Substitutions in a minibinder against a Halorhodospira SprT-like protein

The target is an SprT-like domain-containing protein from Halorhodospira, possibly just one domain of it.

Target sequence: MPTSVAERARFVERETRTWWDRFGTTYPRLNRVATPKVEWLRRGSTAGRADLRRWVVAFNRPMLRRDDGFRIILPDTVVHELAHLAAFHLYDSRGHDAAWRGMMERMGVPPRRTHDLDVTGLPGVQRRWRYRCGCGEVQLSTTRHNRILRGTQIYRCARCHRQLERAED

Starting binder sequence: QDVYFTEKERERDRRLSEREIRETIEEIREQLLSGRPNEKRIEELLNRLDENIEEYRKTLPGGGDIYEY

The predicted pose of the binder on its target:
């Protein structure tokens, strides 16, 4: 088991290719699709990011400092982000929809929208704010939350397009 | 990605993000040039700047195609 951040990062990069190959085994239409590039996030509470336009997956490097963070990144976060790219390519999936969920389940990783890692001590962690639409809840950044409070912007749910309103804590 | 944007709404968010980035940078500059910089306040401003930049990125072409966990 790798123990340094650098060894863990190299391991995650290798395992990302291995997991992409597994996606291609399960979904043969992915076989000629390039392995996504891996990038590293330097701060924040986001465990991973999938960039559909750049064909990139990114993972939180500071989380690798701890064993529990490393276990959230590999395999769960890796599979989570690869599933976004795979589901987009195959089904034009966007977000955490049924196609994405189905892929997560077939790959053996629970299809959670958020992780529950204790982010105490990680650099750049920001509070998230609960908002509600006609179809569920959305978490907004402090930046967007403050814009709503100031009255300088409103936001709409990506799924139902209804205006987001503050959910009580 | 969790938020729907028309092009006009995206442009408005972009302008807000640009202003907020400039404002956060000015607050950092003020802290650094003071006779007694406050490290905790500077760290808070750097965290805010990072969020401002991420919000700006979401307003660029292809920004709606970024998904986070």
């Amino acid at each position: 088991m790798p123990t340094s951040v650098a060894e863990r990062a190299r391991f995650v990069e290798r395992e990302t290719r291995t997991w992409w190959d597994r996606f291609g085994t399960t979904y043969p239409r992915l076989n000629r699709v390039a392995t996504p590039k891996v990038e590293w996030l330097r701060r924040g509470s986001t465990a991973g990011r999938a960039d559909l336009r750049r064909w990139v997956v990114a993972f939180n490097r500071p989380m690798l400092r701890r064993d529990d963070g490393f276990r959230i990144i590999l395999p769960d976060t890796v599979v989570h982000e690869l599933a976004h790219l795979a589901a987009f390519h195959l089904y034009d999936s966007r977000g955490h929809d049924a196609a994405w969920r189905g892929m997560m389940e077939r790959m053996g990783v629970p299809p959670r929208r958020t992780h529950d890692l204790d982010v105490t001590g990680l650099p750049g962690v920001q509070r998230r704010w609960r908002y509600r639409c006609g179809c569920g809840e959305v978490q907004l950044s402090t930046t967007r939350h403050n814009r709503i409070l100031r009255g300088t912007q409103i936001y709409r749910c990506a799924r139902c397009h209804r205006q987001l309103e503050r959910a009580e804590d | 990605q969790d938020v729907y944007f028309t092009e006009k709404e995206r442009e408005r968010d972009r302008r807000l993000s640009e202003r907020e980035i400039r404002e956060t940078i000015e607050e950092i500059r003020e802290q650094l040039l003071s006779g007694r910089p406050n490290e905790k306040r500077i760290e808070e401003l750097l965290n805010r700047l990072d969020e401002n930049i991420e919000e700006y990125r979401k307003t660029l072409p292809g920004g709606g195609d970024i998904y986070e966990y």

All structures and outcomes here are computed rather than measured, with each substitution judged by how a model rates the predicted interface.

The first step makes three substitutions in the binder: Y to K at position 4, S to N at position 17 and E to K at position 20. The variant scores below the starting design, which remains the baseline. In the baseline, Y4 lies against the target's R156 and H161, while S17 and E20 in the first helix meet the target's R147 through a hydrogen bond and a salt bridge. The model cannot place the variant reliably, so there are no new contacts to read. Putting two lysines near arginines plausibly causes repulsion, but no single substitution can be blamed.

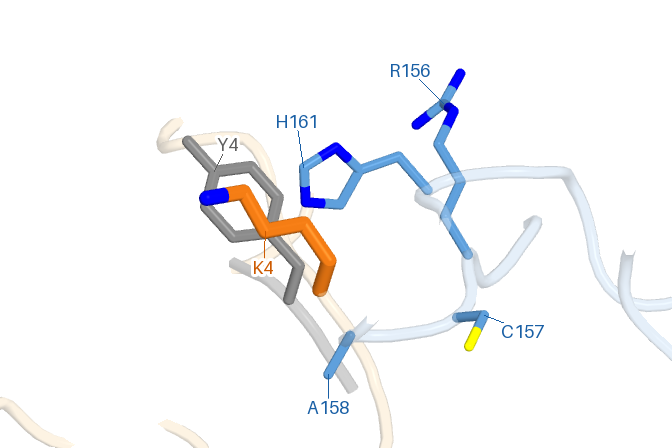
Y to K at position 4 near the target's R156, A158 and H161, with the old side chain in gray, the new one in orange and target residues in blue. The close-ups each come from a single predicted structure, whose polar contacts are dashed; the description keeps to bonds found in a majority of the models.

Changing L to T at position 16, also in the first helix, scores below the baseline and is dropped. The leucine rests against the target's R147, and the threonine variant has no dependable predicted arrangement. Arginine has a stretch of hydrocarbon beneath its charged tip that leucine can cover. Threonine is shorter, more polar and less suited to a helix, any of which may matter.

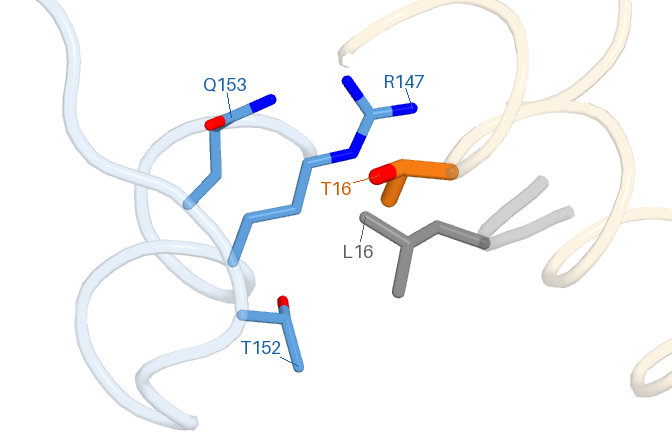
L to T at position 16, beside the target's R147, T152 and Q153.

With S to P at position 17, the design falls far below the baseline. Serine hydrogen bonds to the target's R147, whereas the proline variant cannot be positioned with any certainty. Proline lacks both the hydroxyl and the backbone NH that a helix needs for its own hydrogen bonding. It probably removes a contact and distorts the helix at once, and it is discarded.

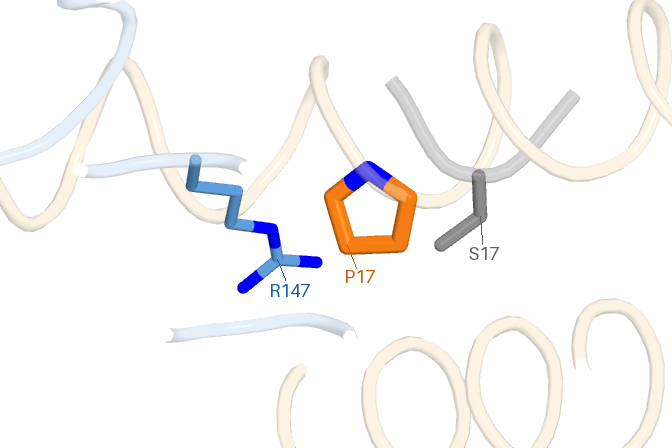
S to P at position 17, with the target's R147.

The next step combines E to D at position 43, N to D at position 47 and Y to F at position 67. It scores above the baseline, and all three are carried forward. Position 43 has no consistent target contact either way. In the second helix, N47 hydrogen bonds to the target's R43 and, through backbone, to Q126; D47 instead lies against R43 and forms a salt bridge with it. In the binder's strand, F67 keeps the tyrosine's backbone pairing with the target's A50 and its packing against L52, H84, R94 and G95. Elsewhere, the binder's F5 and E51 lose some contacts. The new charge pair is an attractive explanation, but this step does not isolate it.

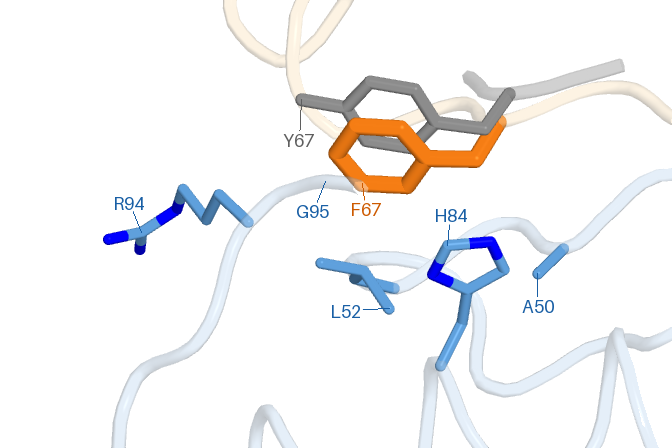
Y to F at position 67, among the target's A50, L52, H84, R94 and G95.

E to Q at position 51, in the second helix, scores below the new baseline and is not kept. Both side chains lie against the target's Q126, and the small shifts elsewhere include gains and a loss, so the contacts do not explain the result. Glutamine preserves the shape while removing the charge, which suggests that a negative charge is useful on this arginine-rich surface.

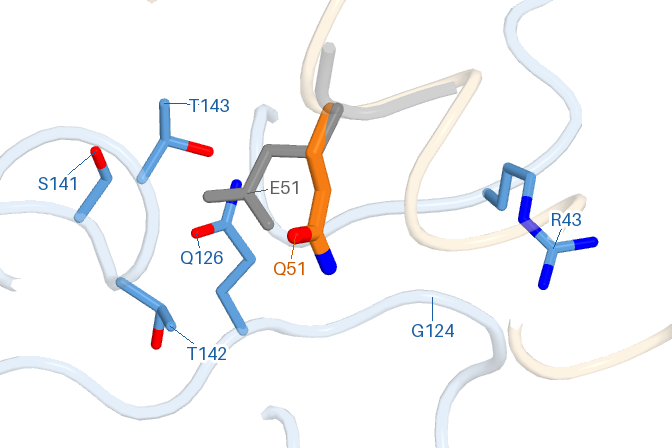
E to Q at position 51, near the target's R43, Q126, S141 and T143.

Replacing G with N at position 62 lifts the score above the baseline, and this variant takes over. The position sits in the loop leading to the binder's strand. Glycine only grazes the target's R53, while asparagine settles against R94, and the binder's G64 gains a backbone hydrogen bond to that same arginine. The binder's E9 and D50 give up contacts elsewhere. A modest polar side chain may help seat this flexible loop on R94.

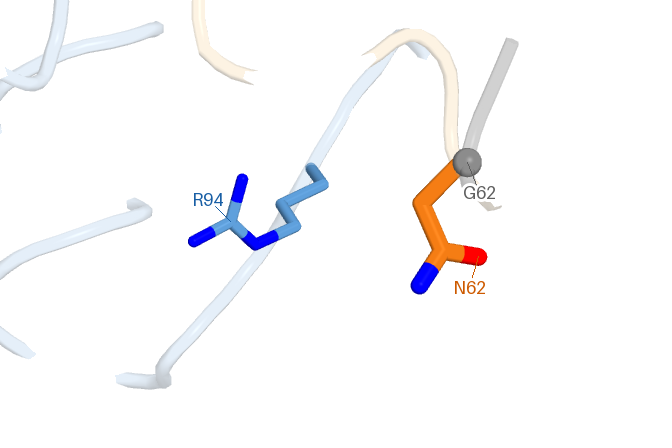
G to N at position 62 beside the target's R94, with the old binder laid onto the new pose.

F to G at position 67 scores far below the baseline and is rejected. The phenyl ring fills a site formed by the target's L52, H84, R94 and G95, and glycine merely brushes the nearby surface. The backbone pairing with the target's A50 passes to the binder's I66, suggesting that the strand slips, and the binder's E51 and E55 lose contacts with the target's T143 and R144. The ring appears to be an anchor whose removal is felt across the interface.

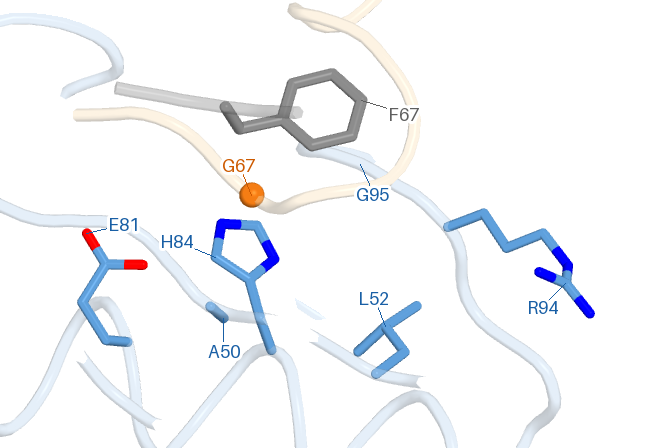
F to G at position 67, surrounded by the target's A50, L52, E81, H84, R94 and G95.

Back at position 51, E to D comes in below the baseline, so the glutamate stays. In the current baseline, E51 forms a salt bridge with the target's R128, hydrogen bonds to both the side chain and backbone of T143, and lies against Q126 and S141. Aspartate, one carbon shorter, trades all of this for a salt bridge with the target's R43. The binder's D47 and D50 gain contacts around the target's R42 and R43, apparently without making up the loss. Together with the glutamine result, this suggests that the position needs both charge and reach.

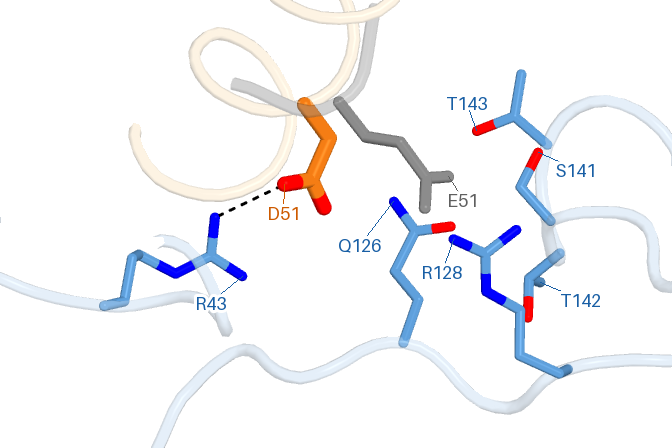
E to D at position 51, with the target's R43, Q126, R128, S141 and T143.

Y to Q at position 4 scores level with the baseline, which keeps its tyrosine. Glutamine preserves the backbone hydrogen bond to the target's R156 and the packing against R156 and H161. It adds a hydrogen bond to H161, while the binder's E9 loses its salt bridge to R156. An aromatic ring seems unnecessary here, perhaps because the backbone does much of the work.

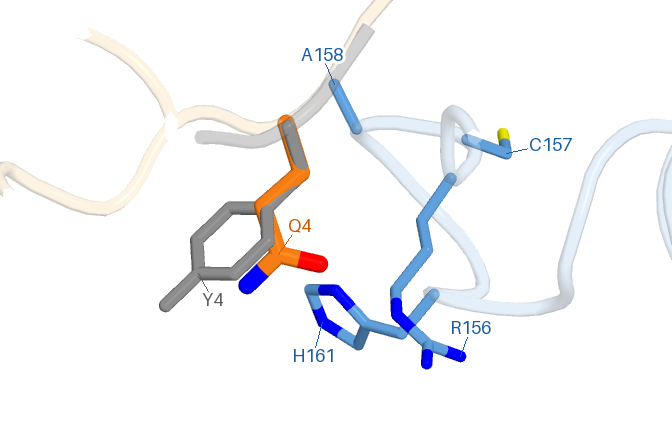
Y to Q at position 4, alongside the target's R156, A158 and H161.

When N becomes Y at position 62, the design scores below the baseline, and asparagine is retained. Asparagine rests on the target's R94, but the larger tyrosine hardly reaches contact with it. Farther away, the binder's E51 loses a hydrogen bond to the target's T143, and its D50 gains a salt bridge to R43. Both glycine and tyrosine trail asparagine, so fit against R94 seems to count for more than size.

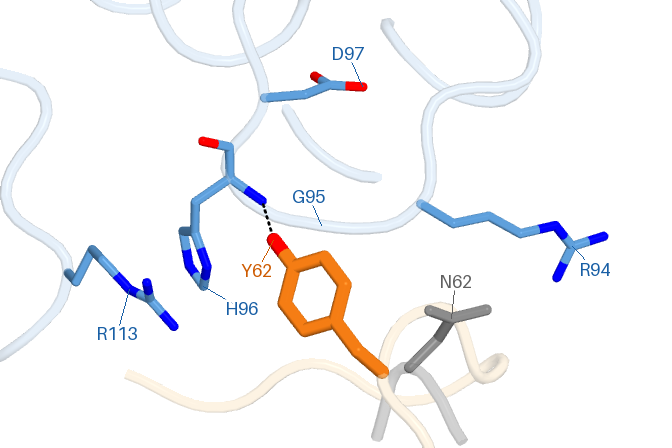
N to Y at position 62, near the target's R94, G95, H96 and R113.

D to A at position 65, just before the binder's strand, scores below the baseline and is set aside. Alanine keeps the backbone hydrogen bond to the target's L52 and the contact with R53, but cannot form the aspartate's salt bridge to R94. The backbone hydrogen bond from the binder's G64 to R94 also disappears. The likely cost is the missing negative charge next to these arginines.

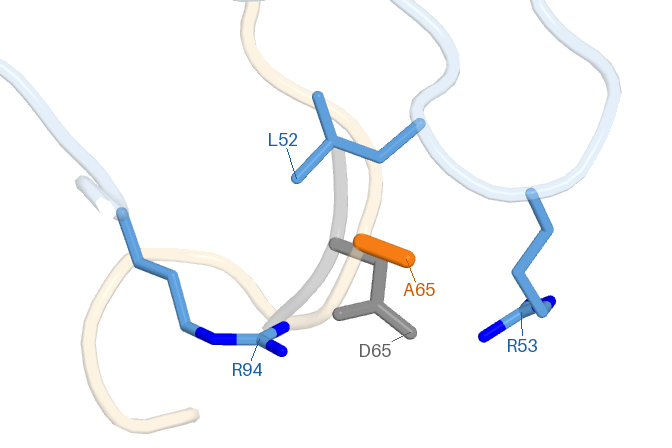
D to A at position 65, with the target's L52, R53 and R94.

Restoring tyrosine, by F to Y at position 67, scores above the baseline and is adopted. Both rings touch the target's L52, H84, R94 and G95, with the same backbone pairing to A50. Nearby, the binder's D65 gains packing against L52 and a salt bridge to R53, while its G64 loses the bond to R94. No hydrogen bond appears for the added hydroxyl, so any benefit may be indirect.

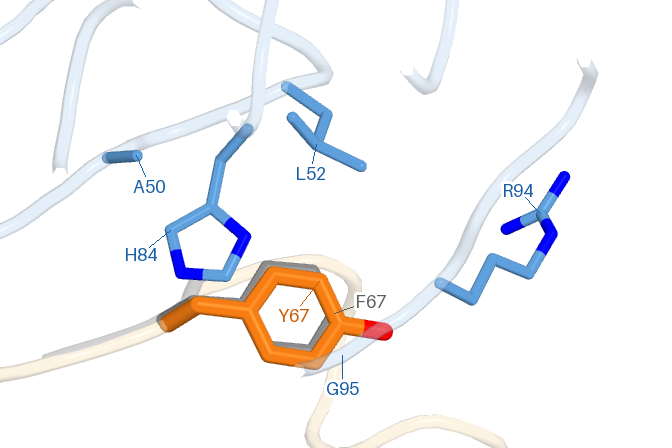
F to Y at position 67, against the target's A50, L52, H84, R94 and G95.

F to M at position 5, in the binder's N-terminal loop, scores above that baseline and replaces it. Phenylalanine and methionine both lie against the target's Y155, and no other contact changes. A flexible nonpolar side chain may fit that ring more comfortably, though the contacts themselves do not account for the gain.

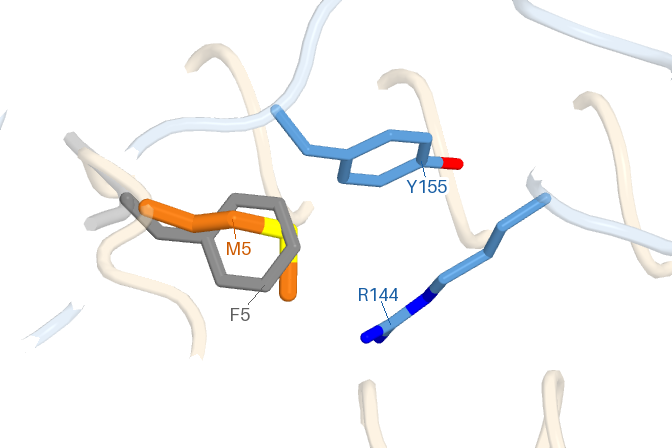
F to M at position 5, next to the target's R144 and Y155.

With methionine in place, Y to F at position 67 scores about even with the baseline, so tyrosine stays. The ring's contacts are again unchanged, and only a distant salt bridge, from the binder's D13 to the target's R144, is lost. This tempers the earlier gain from tyrosine. The hydroxyl's value is small or depends on the surrounding sequence, whereas removing the ring carries a large penalty.

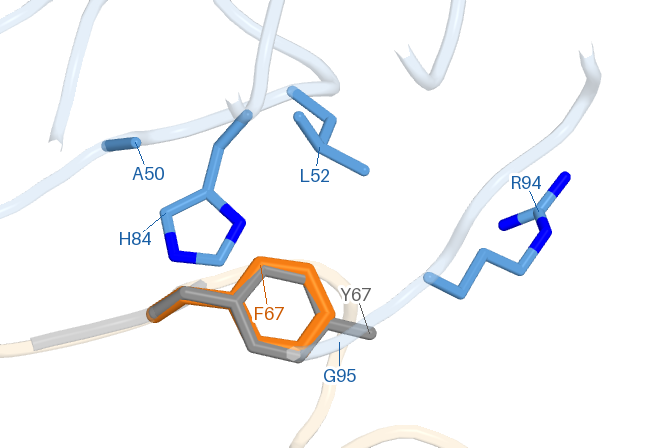
Y to F at position 67, in the site formed by the target's A50, L52, H84, R94 and G95.

D to F at position 2 scores neither above nor below the baseline to any real degree, and is not carried forward. Each residue meets the target only through a backbone hydrogen bond to A158. That bond does not depend on the side chain, which probably explains why such different residues are interchangeable.

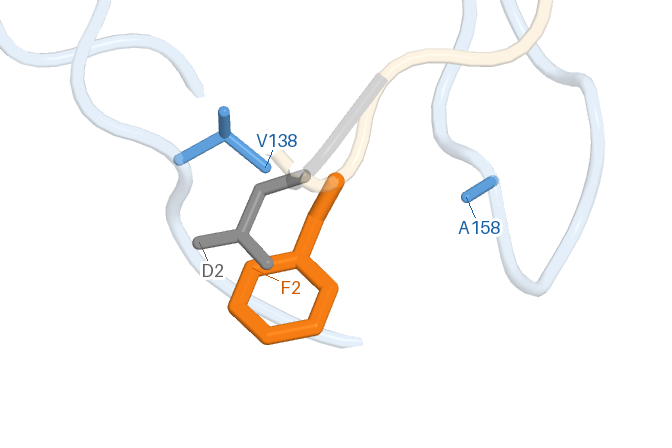
D to F at position 2, near the target's V138 and A158.

Y to R at position 69, the binder's C-terminal residue, leaves the score essentially where it is, and the baseline stands. Tyrosine pairs with the backbone of the target's A47 and G48 and lies against T77, H80, R113, T114 and H115. Arginine keeps the pairing and the packing on T77, H80 and T114. It loses R113 and H115 but adds hydrogen bonds to T77 and the backbone of the target's I72, and these exchanges may roughly cancel.

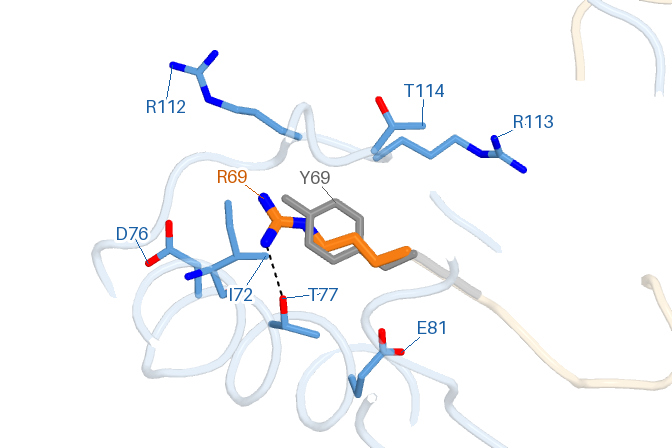
Y to R at position 69, among the target's I72, T77, R113 and T114.

The best design overall is the one reached with methionine at position 5. It also carries E to D at position 43, N to D at position 47 and G to N at position 62, with position 67 back at its original tyrosine. It scores far above the start, and its interface is predicted with confidence.

Final binder sequence: QDVYMTEKERERDRRLSEREIRETIEEIREQLLSGRPNEKRIDELLDRLDENIEEYRKTLPNGGDIYEY

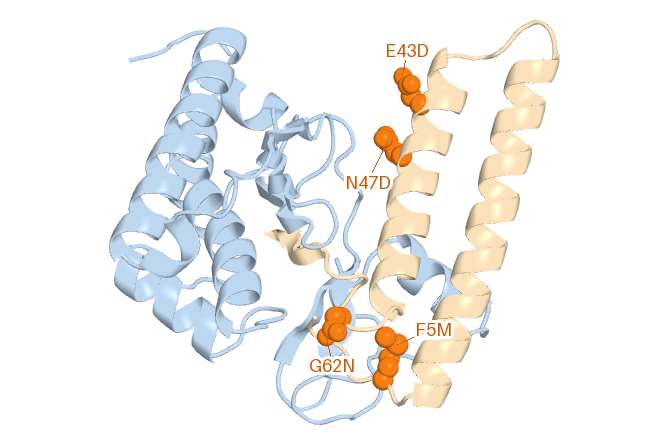
The whole final complex, with the target in pale blue, the binder in pale orange and the side chains that differ from the start as orange spheres.

For this target, the predictions favor a binder that pairs backbone with backbone at both of its ends and offers acidic side chains to the arginines in between. Binder positions 65, 67 and 69 pair with the target's stretch from A47 to L52. Position 67 needs an aromatic ring, Y or F, for the site at L52, H84, R94 and G95, while position 69 accepts either Y or R. The preceding loop does best with N at 62 and D at 65, both facing the target's R94.

In the second helix, the predictions favor glutamate at 51, long enough to reach the target's R128 and T143. The binder's D47 and E55 meet the target's R43 and R144, though neither was tested alone. In the first helix, the binder's D13, L16, S17 and E20 gather around the target's R147. At the N-terminus, positions 2 and 4 bond through their backbones and tolerate some variety, and methionine at 5 is preferred against the target's Y155.

The predictions argue most strongly against proline at 17 and glycine at 67. They also disfavor threonine at 16, a shorter or neutral residue at 51, a bulky ring at 62 and loss of the acid at 65. Lysines facing the target's arginines deserve caution, although that evidence comes from a combined step.